# Minibinder design against a PPOX class F420-dependent enzyme

The target is a PPOX class F420-dependent enzyme, a member of a family that uses the deazaflavin cofactor F420.

Target sequence, which may be one domain of the protein: METRAGLDRINELGQRDHFLAVAITQRRSGEPAASVVNAGVLDHPVTGEPVVAFVARGRTAKLTHLRRTPAATLVFRADWEWIGVSGSVELAGPDDPLEGIDAERLRVLLRDIYHAAGGVHPDLEAYDREMVADRRTAVLITPERFTSNPSGGDHQEDE

Starting minibinder, 86 residues: SNYMTKAELSFKIEQLIQDYKELKLDAKEDGADEEDEKNIKELEELIEFYKNAKDNPDYETLPIMVFIEFDIPDNMIKREIERLKQ

Structure prediction before any mutation:
Amino acid sequence: METRAGLDRINELGQRDHFLAVAITQRRSGEPAASVVNAGVLDHPVTGEPVVAFVARGRTAKLTHLRRTPAATLVFRADWEWIGVSGSVELAGPDDPLEGIDAERLRVLLRDIYHAAGGVHPDLEAYDREMVADRRTAVLITPERFTSNPSGGDHQEDE
Amino acid sequence: SNYMTKAELSFKIEQLIQDYKELKLDAKEDGADEEDEKNIKELEELIEFYKNAKDNPDYETLPIMVFIEFDIPDNMIKREIERLKQ
């Protein structure tokens, strides 16, 4: 599946169900760990290439997993339709410095992810304070693989 | 408001306790590294800090520590420090 087509379908499914996704990370043993996040599509703040991203609280197990094994899968679904995206992970946060992202750029990035994930906040200054207080960390996934159920089900490949 | 109510503080404490339990369980089952030990210790200290703030009979005079955690502007921090010195 082409990256643009996969990202478009993520946005289509996300809009239908609060941009909820199941996030899969790997424990040290290799055992998968699952959690639910709000994730969205945006441009990488440094490279401009598309990423799928969410915001995690600092000091959580999922960040421990991603620091050790920087790869994740997100699954978006609505009704009978689903798409999974897998790729390499970059972290940007107070405990995970990313080159080119200072504190001001991180503040903007966390807002941009919130909006890309369908968020609407009446007081963005309060949002920023909460993000700092929780040591919130941007999880940026470079999309490398897509897996989905066939839309329409019966499209034969003419390739 | 730049201050948490006692109810908001209770919700924050419960959130931190849940994160702490999850991280401890993960570290126990997977083996802890230095980063896990650091994060576990920091969560313990933060939980203790907020519990002490919530249970302090002078809570309304301790907003400065809550301010630091929420990155409140320096001039407000300095004003609260001077108020607490009185």

The site is rich in arginine. Target Arg27, Arg28, Arg57 and Arg59 lie beside a helix carrying Ala61, Thr64, His65, Arg67 and Arg68, and another target helix supplies Asp134. The starting binder meets this surface mainly through helices 1 and 2.

All structures and effects on binding described here are computed, not measured. Each round makes a substitution in the template, meaning the best design so far, and is judged against it.

## Helices 1 and 2 along the charged surface

Round 1 makes D19L in helix 1, where binder Asp19 forms a salt bridge with target Arg57 and rests against Thr60. The substitution is predicted to impair binding severely, and the template is unchanged. The variant cannot be placed reliably on the target, so its contacts are unknown. Leucine is branched like aspartate but uncharged, which suggests that the pairing with Arg57 is what matters here.

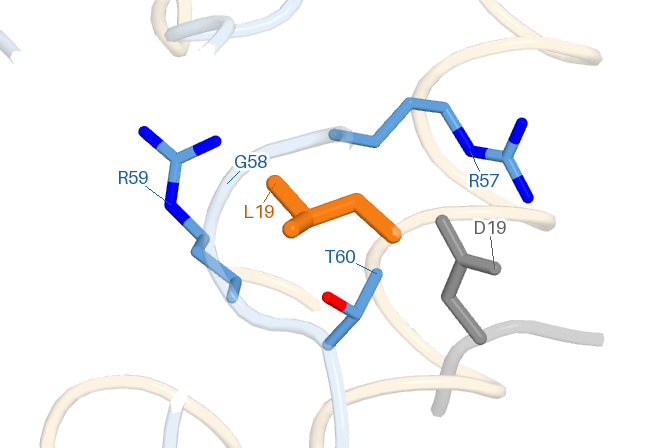
D19L overlaid on the template's pose near target Arg57, Arg59 and Thr60, with the old side chain in gray, the new one in orange and target residues in blue. Each close-up shows one of several predicted models, with close polar atoms joined by dashes; the text counts only contacts that most of the models share.

Round 2 tests K12Y, replacing a helix 1 lysine that pairs with target Asp134. Predicted affinity is much lower, and the lysine stays. No dependable binding mode emerges. Tyrosine removes the positive charge and puts a rigid ring in place of a flexible chain, and either change could be responsible.

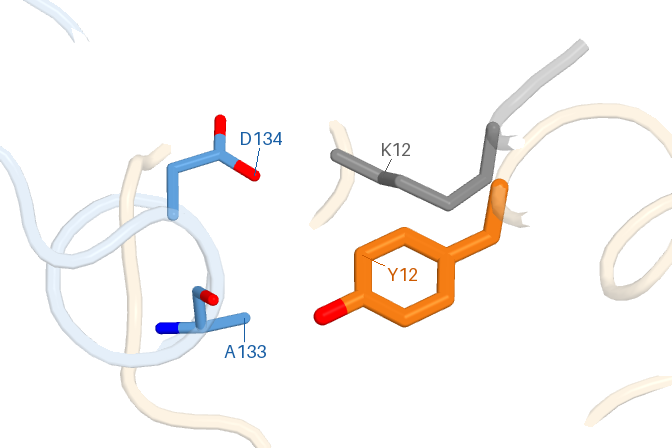
K12Y superimposed on the template's pose, beside target Ala133 and Asp134.

In round 3, L23F alters binder Leu23, which sits in helix 1 against target Ala61. The calculation strongly disfavors it, and it is dropped. The modelled complex is too uncertain to show where the ring goes. A plausible reading is that the two helices approach closely at this small alanine, leaving too little room for phenylalanine.

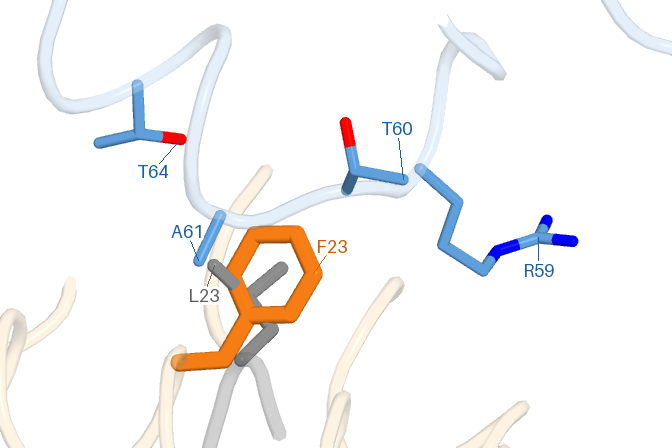
L23F with target Arg59, Thr60, Ala61 and Thr64.

Round 4 moves to helix 2 with N39E, at a binder asparagine that lies against target Arg59. This is predicted to destabilize the complex, so Asn39 is retained. The variant has no well-defined placement, although a glutamate next to an arginine looks attractive on paper. Binder Glu42 already pairs with Arg59, and another acid one turn away may add more repulsion than attraction.

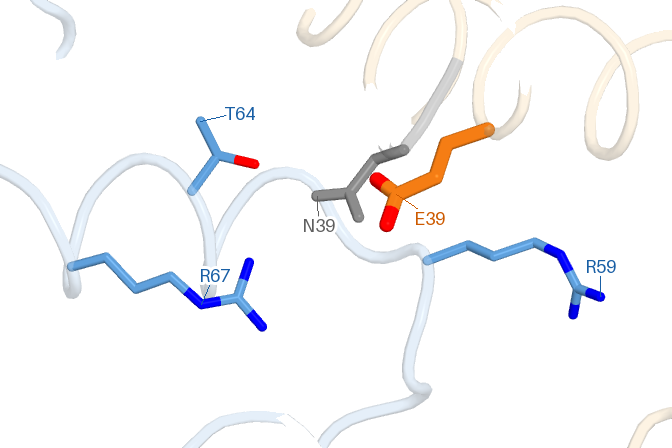
N39E with target Arg59, Thr64 and Arg67.

Round 5 introduces L23S at the binder leucine that touches target Ala61. Predicted affinity is lower, and the template keeps its leucine. Again no trustworthy contacts can be read. Serine probably gives up nonpolar contact and supports the helix less well. Taken with the larger loss for phenylalanine, this points to a preference for a medium-sized aliphatic side chain.

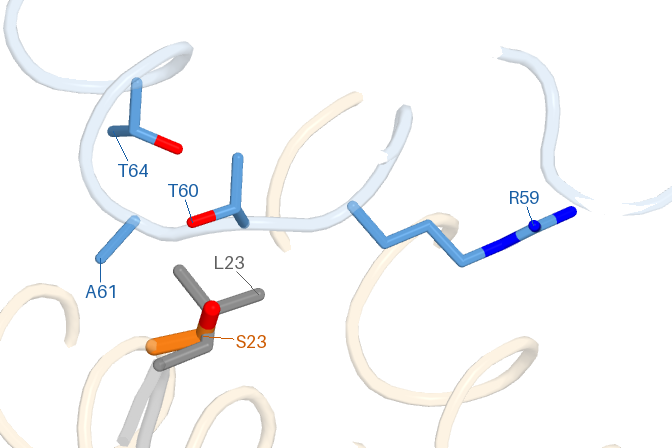
L23S alongside target Arg59, Thr60, Ala61 and Thr64.

Round 6 makes K12R, exchanging the binder's partner for target Asp134 for another basic residue. The complex is predicted to be greatly destabilized, and the substitution is discarded. With no reliable pose, the cause can only be inferred. Positive charge alone seems insufficient, and the broad, flat guanidinium group may not fit where the compact amine of lysine does.

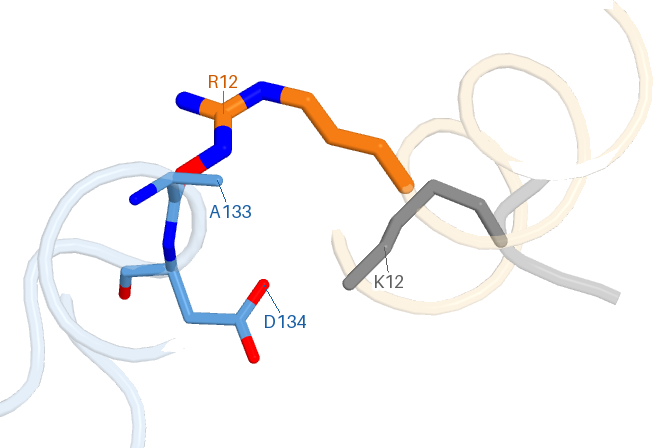
K12R next to target Ala133 and Asp134.

Round 7 tries L46F in helix 2, where binder Leu46 only grazes target Arg59. Predicted affinity is essentially unchanged, and the template stays as it is. Phenylalanine also makes just marginal contact with Arg59. Elsewhere, binder Asn2 meets target Arg129, binder Glu69 meets target Val132, and binder Asp36 forms a salt bridge with target Arg68, all without net benefit. Position 46 may be peripheral enough to accept either hydrophobic residue.

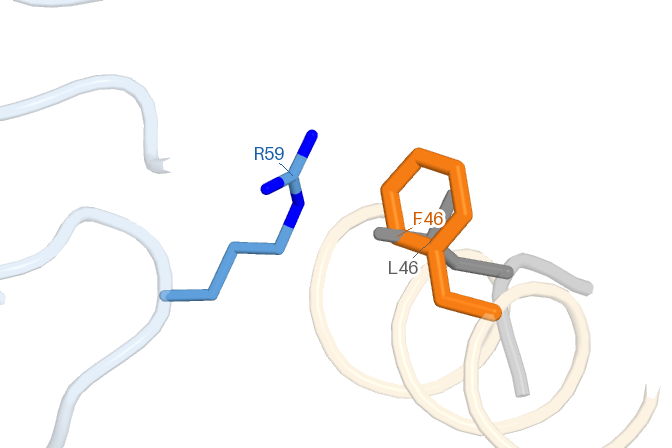
L46F beside target Arg59.

In round 8, K12A reduces the binder lysine that pairs with target Asp134 to a methyl side chain. The substitution is predicted to impair binding and is not kept. No convincing pose is found, and alanine could not form the salt bridge in any case. It costs less than tyrosine or arginine, which suggests that losing the lysine is harmful and that ill-fitting bulk adds to the harm.

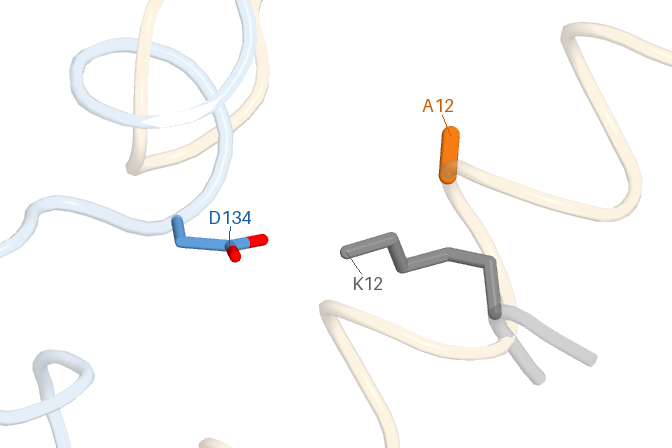
K12A overlaid on the template's pose, with target Asp134.

## The long loop, helix 3 and the Arg57 contact

Round 9 makes I64E in the loop between binder helices 2 and 3, where Ile64 has no persistent contact with the target. It is predicted to improve binding, and the variant becomes the template. Glu64 finds no lasting partner either, but the binder shifts on the target. The contacts do not explain the gain. A charged residue might change how the loop lies, or suit the generally basic site from a distance.

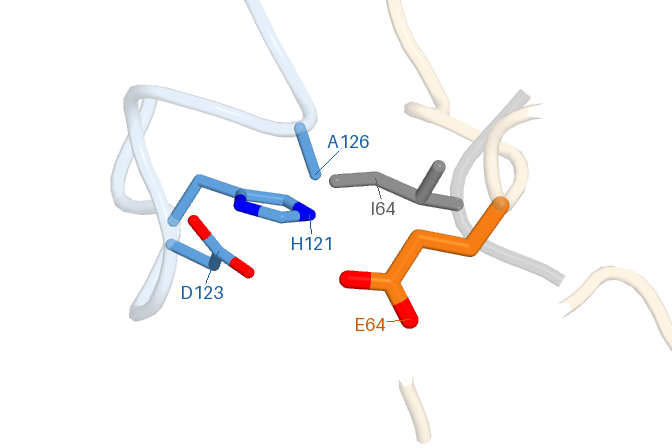
I64E near target His121, Asp123 and Ala126, with the previous binder superimposed on the new pose.

Round 10 adds K78E to the I64E template, at a helix 3 lysine that does not consistently touch the target. The calculation is indifferent to it, so it is not carried forward. Glu78 is likewise unengaged. The pose moves, bringing binder Val66 against target Ala126 and binder Phe70 against target Tyr114, while the backbone of binder Gly31 loses its hydrogen bond to target Arg28. These changes may offset each other, and extra negative charge does not appear to help in itself.

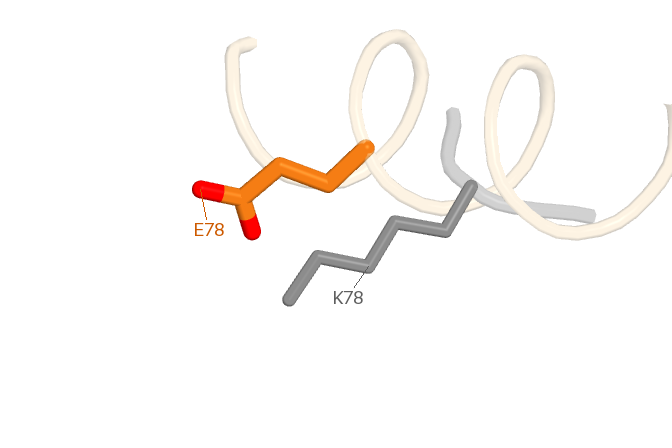
K78E on the binder, with no target residue near enough to be drawn.

Round 11 tests Q15E in helix 1, where binder Gln15 lies against target Arg57. Predicted affinity is lower, and glutamine is kept. In a shifted pose, Glu15 still touches Arg57 and now forms a salt bridge with it, but it also comes close to target Asp134. Repulsion between the acids probably outweighs the new pairing, whereas a neutral amide can sit near both charges.

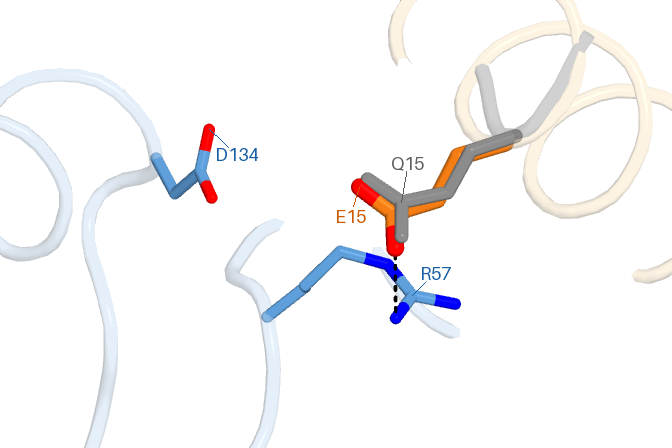
Q15E with target Arg57 and Asp134.

Round 12 makes D71T in the long loop. Binder Asp71 touches target Val132 in the starting design but has no regular partner in the current template. The substitution is disfavored by the calculation and set aside. Thr71 brushes target Ala34 and Ser35, the binder moves, and the backbones of binder Asp30 and Gly31 lose their hydrogen bonds to target Arg28. The loop may therefore influence how distant parts of the interface are seated.

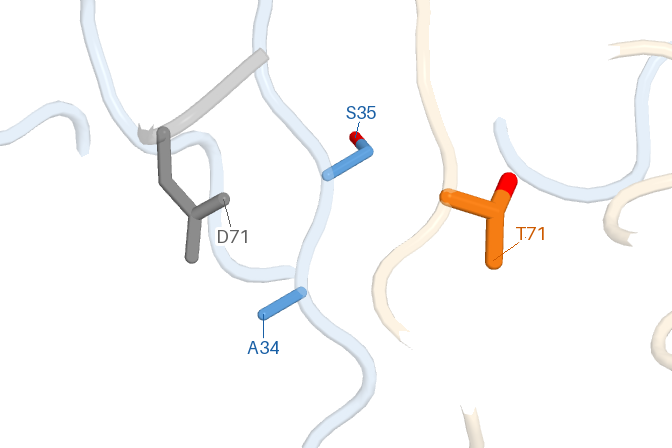
D71T near target Ala34 and Ser35, with the template overlaid on the variant's pose.

In round 13, D71E lengthens the same unpartnered binder aspartate by one methylene group. This is predicted to impair binding sharply, and Asp71 remains. Glu71 makes no stable target contact, and the pose changes. Binder Asp36 trades its hydrogen bond to target Thr64 for a salt bridge with Arg28, while binder Gln15 and Asn39 lose touch with target Arg57 and Arg59, respectively. Since threonine is short and glutamate is acidic, yet neither serves, the loop may need both properties together.

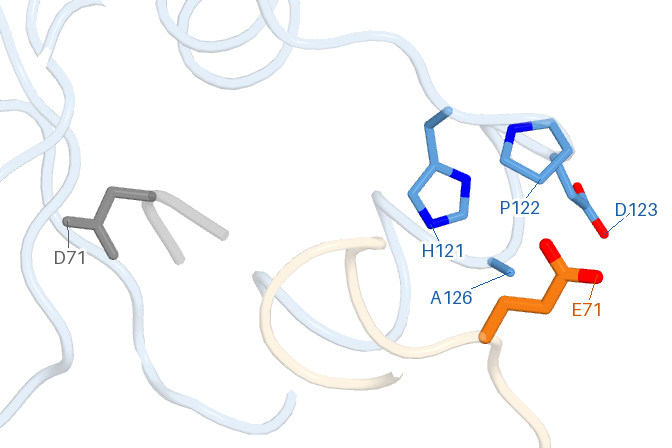
D71E near target His121, Pro122, Asp123 and Ala126, with the template overlaid on the variant's pose.

## The Arg67 edge and helix 3

Round 14 introduces E35L near the start of helix 2. Binder Glu35 forms a salt bridge with target Arg67 in the starting design but only skims it in the template. The substitution is predicted to stabilize the complex, and I64E+E35L becomes the template. Leu35 settles against target Arg67 and Asp95, and the pose adjusts.

Target Arg68 now forms a salt bridge with binder Asp26 and takes over from Arg28 as the hydrogen-bond partner of the binder's Gly31 backbone. Asp26 no longer packs against target His65, and binder Lys38 comes near the like charge of target Arg135. The gain plausibly comes from leucine covering the nonpolar stem of Arg67, helped by the closer engagement of Arg68.

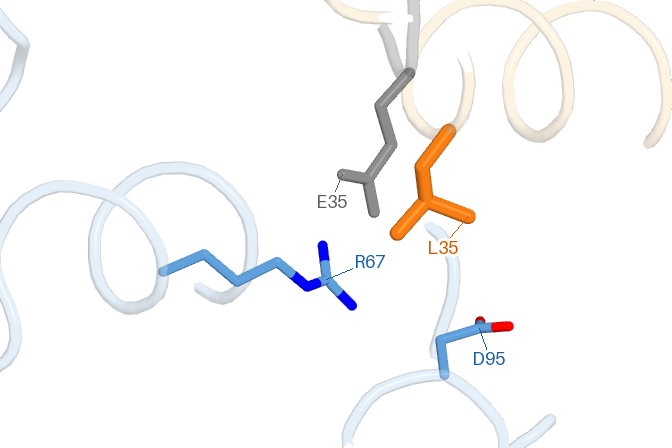
E35L with target Arg67 and Asp95.

Round 15 makes I77L in helix 3, where binder Ile77 has no sustained contact with the target. Predicted affinity stays about the same, and the template is retained. Leu77 does not engage the target either, so swapping these similar side chains probably changes little at the interface.

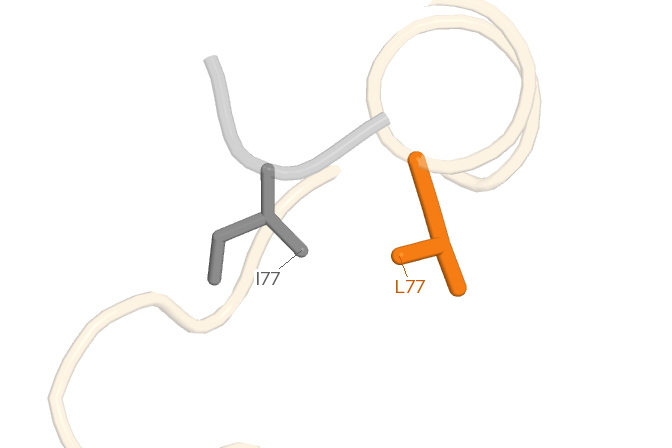
I77L with the template superimposed on the variant's pose and no target residue close enough to show.

## The whole interface

The best design is I64E+E35L: SNYMTKAELSFKIEQLIQDYKELKLDAKEDGADELDEKNIKELEELIEFYKNAKDNPDYETLPEMVFIEFDIPDNMIKREIERLKQ

Its predicted affinity is much higher than that of the starting design, although the modelled interface is only moderately certain. Helices 1 and 2 still cover the arginines, with binder Leu23 now against target Arg59 and binder Lys12 pairing with target Glu130 as well as Asp134.

The long loop also lies on the target. Binder Val66 contacts target His121, Ala126, Tyr127 and Glu130, and binder Ile68 meets target Tyr114, Tyr127 and Met131. Binder Phe70 rests on target Asn38, Val55 and Tyr114, binder Pro73 touches target Leu20, and binder Asp71 pairs with target Arg57. These loop residues are all present from the start, so their new contacts presumably reflect the changed pose.

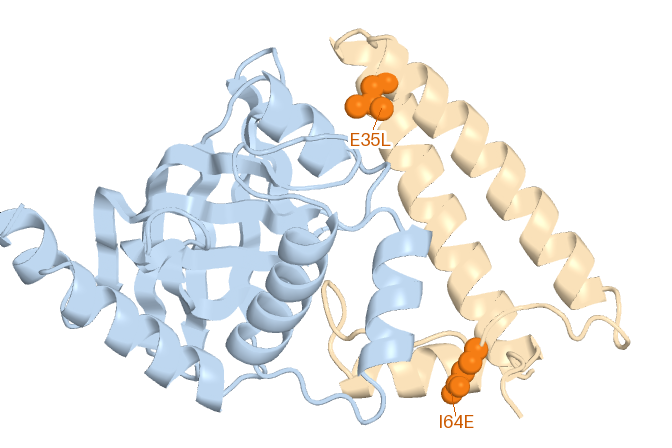
The whole I64E+E35L complex, with the target in pale blue, the binder in pale orange and the substituted side chains as orange spheres.

## What the target wants from a binder

The predictions favor acids placed precisely against the target's arginines. Binder Asp19, facing target Arg57, has direct support from substitution, while binder Asp26, Glu29, Asp30 and Glu42 form modelled salt bridges but are untested. Opposite target Asp134, lysine at binder position 12 is preferred to arginine, tyrosine or alanine. Neutral amides are favored over glutamate at binder positions 15 and 39, even though each touches an arginine.

Leucine is favored at binder positions 23 and 35. In the binder's loop, the calculation prefers glutamate to isoleucine at 64 and keeps aspartate at 71, while the untested Val66, Ile68, Phe70 and Pro73 supply nonpolar contact. The substitutions tried at binder positions 46, 77 and 78 make little predicted difference.

The predictions argue against removing the charge pairs at binder positions 12 and 19, placing an acid near target Asp134, or making binder position 23 either aromatic or small and polar. They also warn against assuming that a substitution is safe because it preserves charge, since K12R and D71E are among the most strongly disfavored.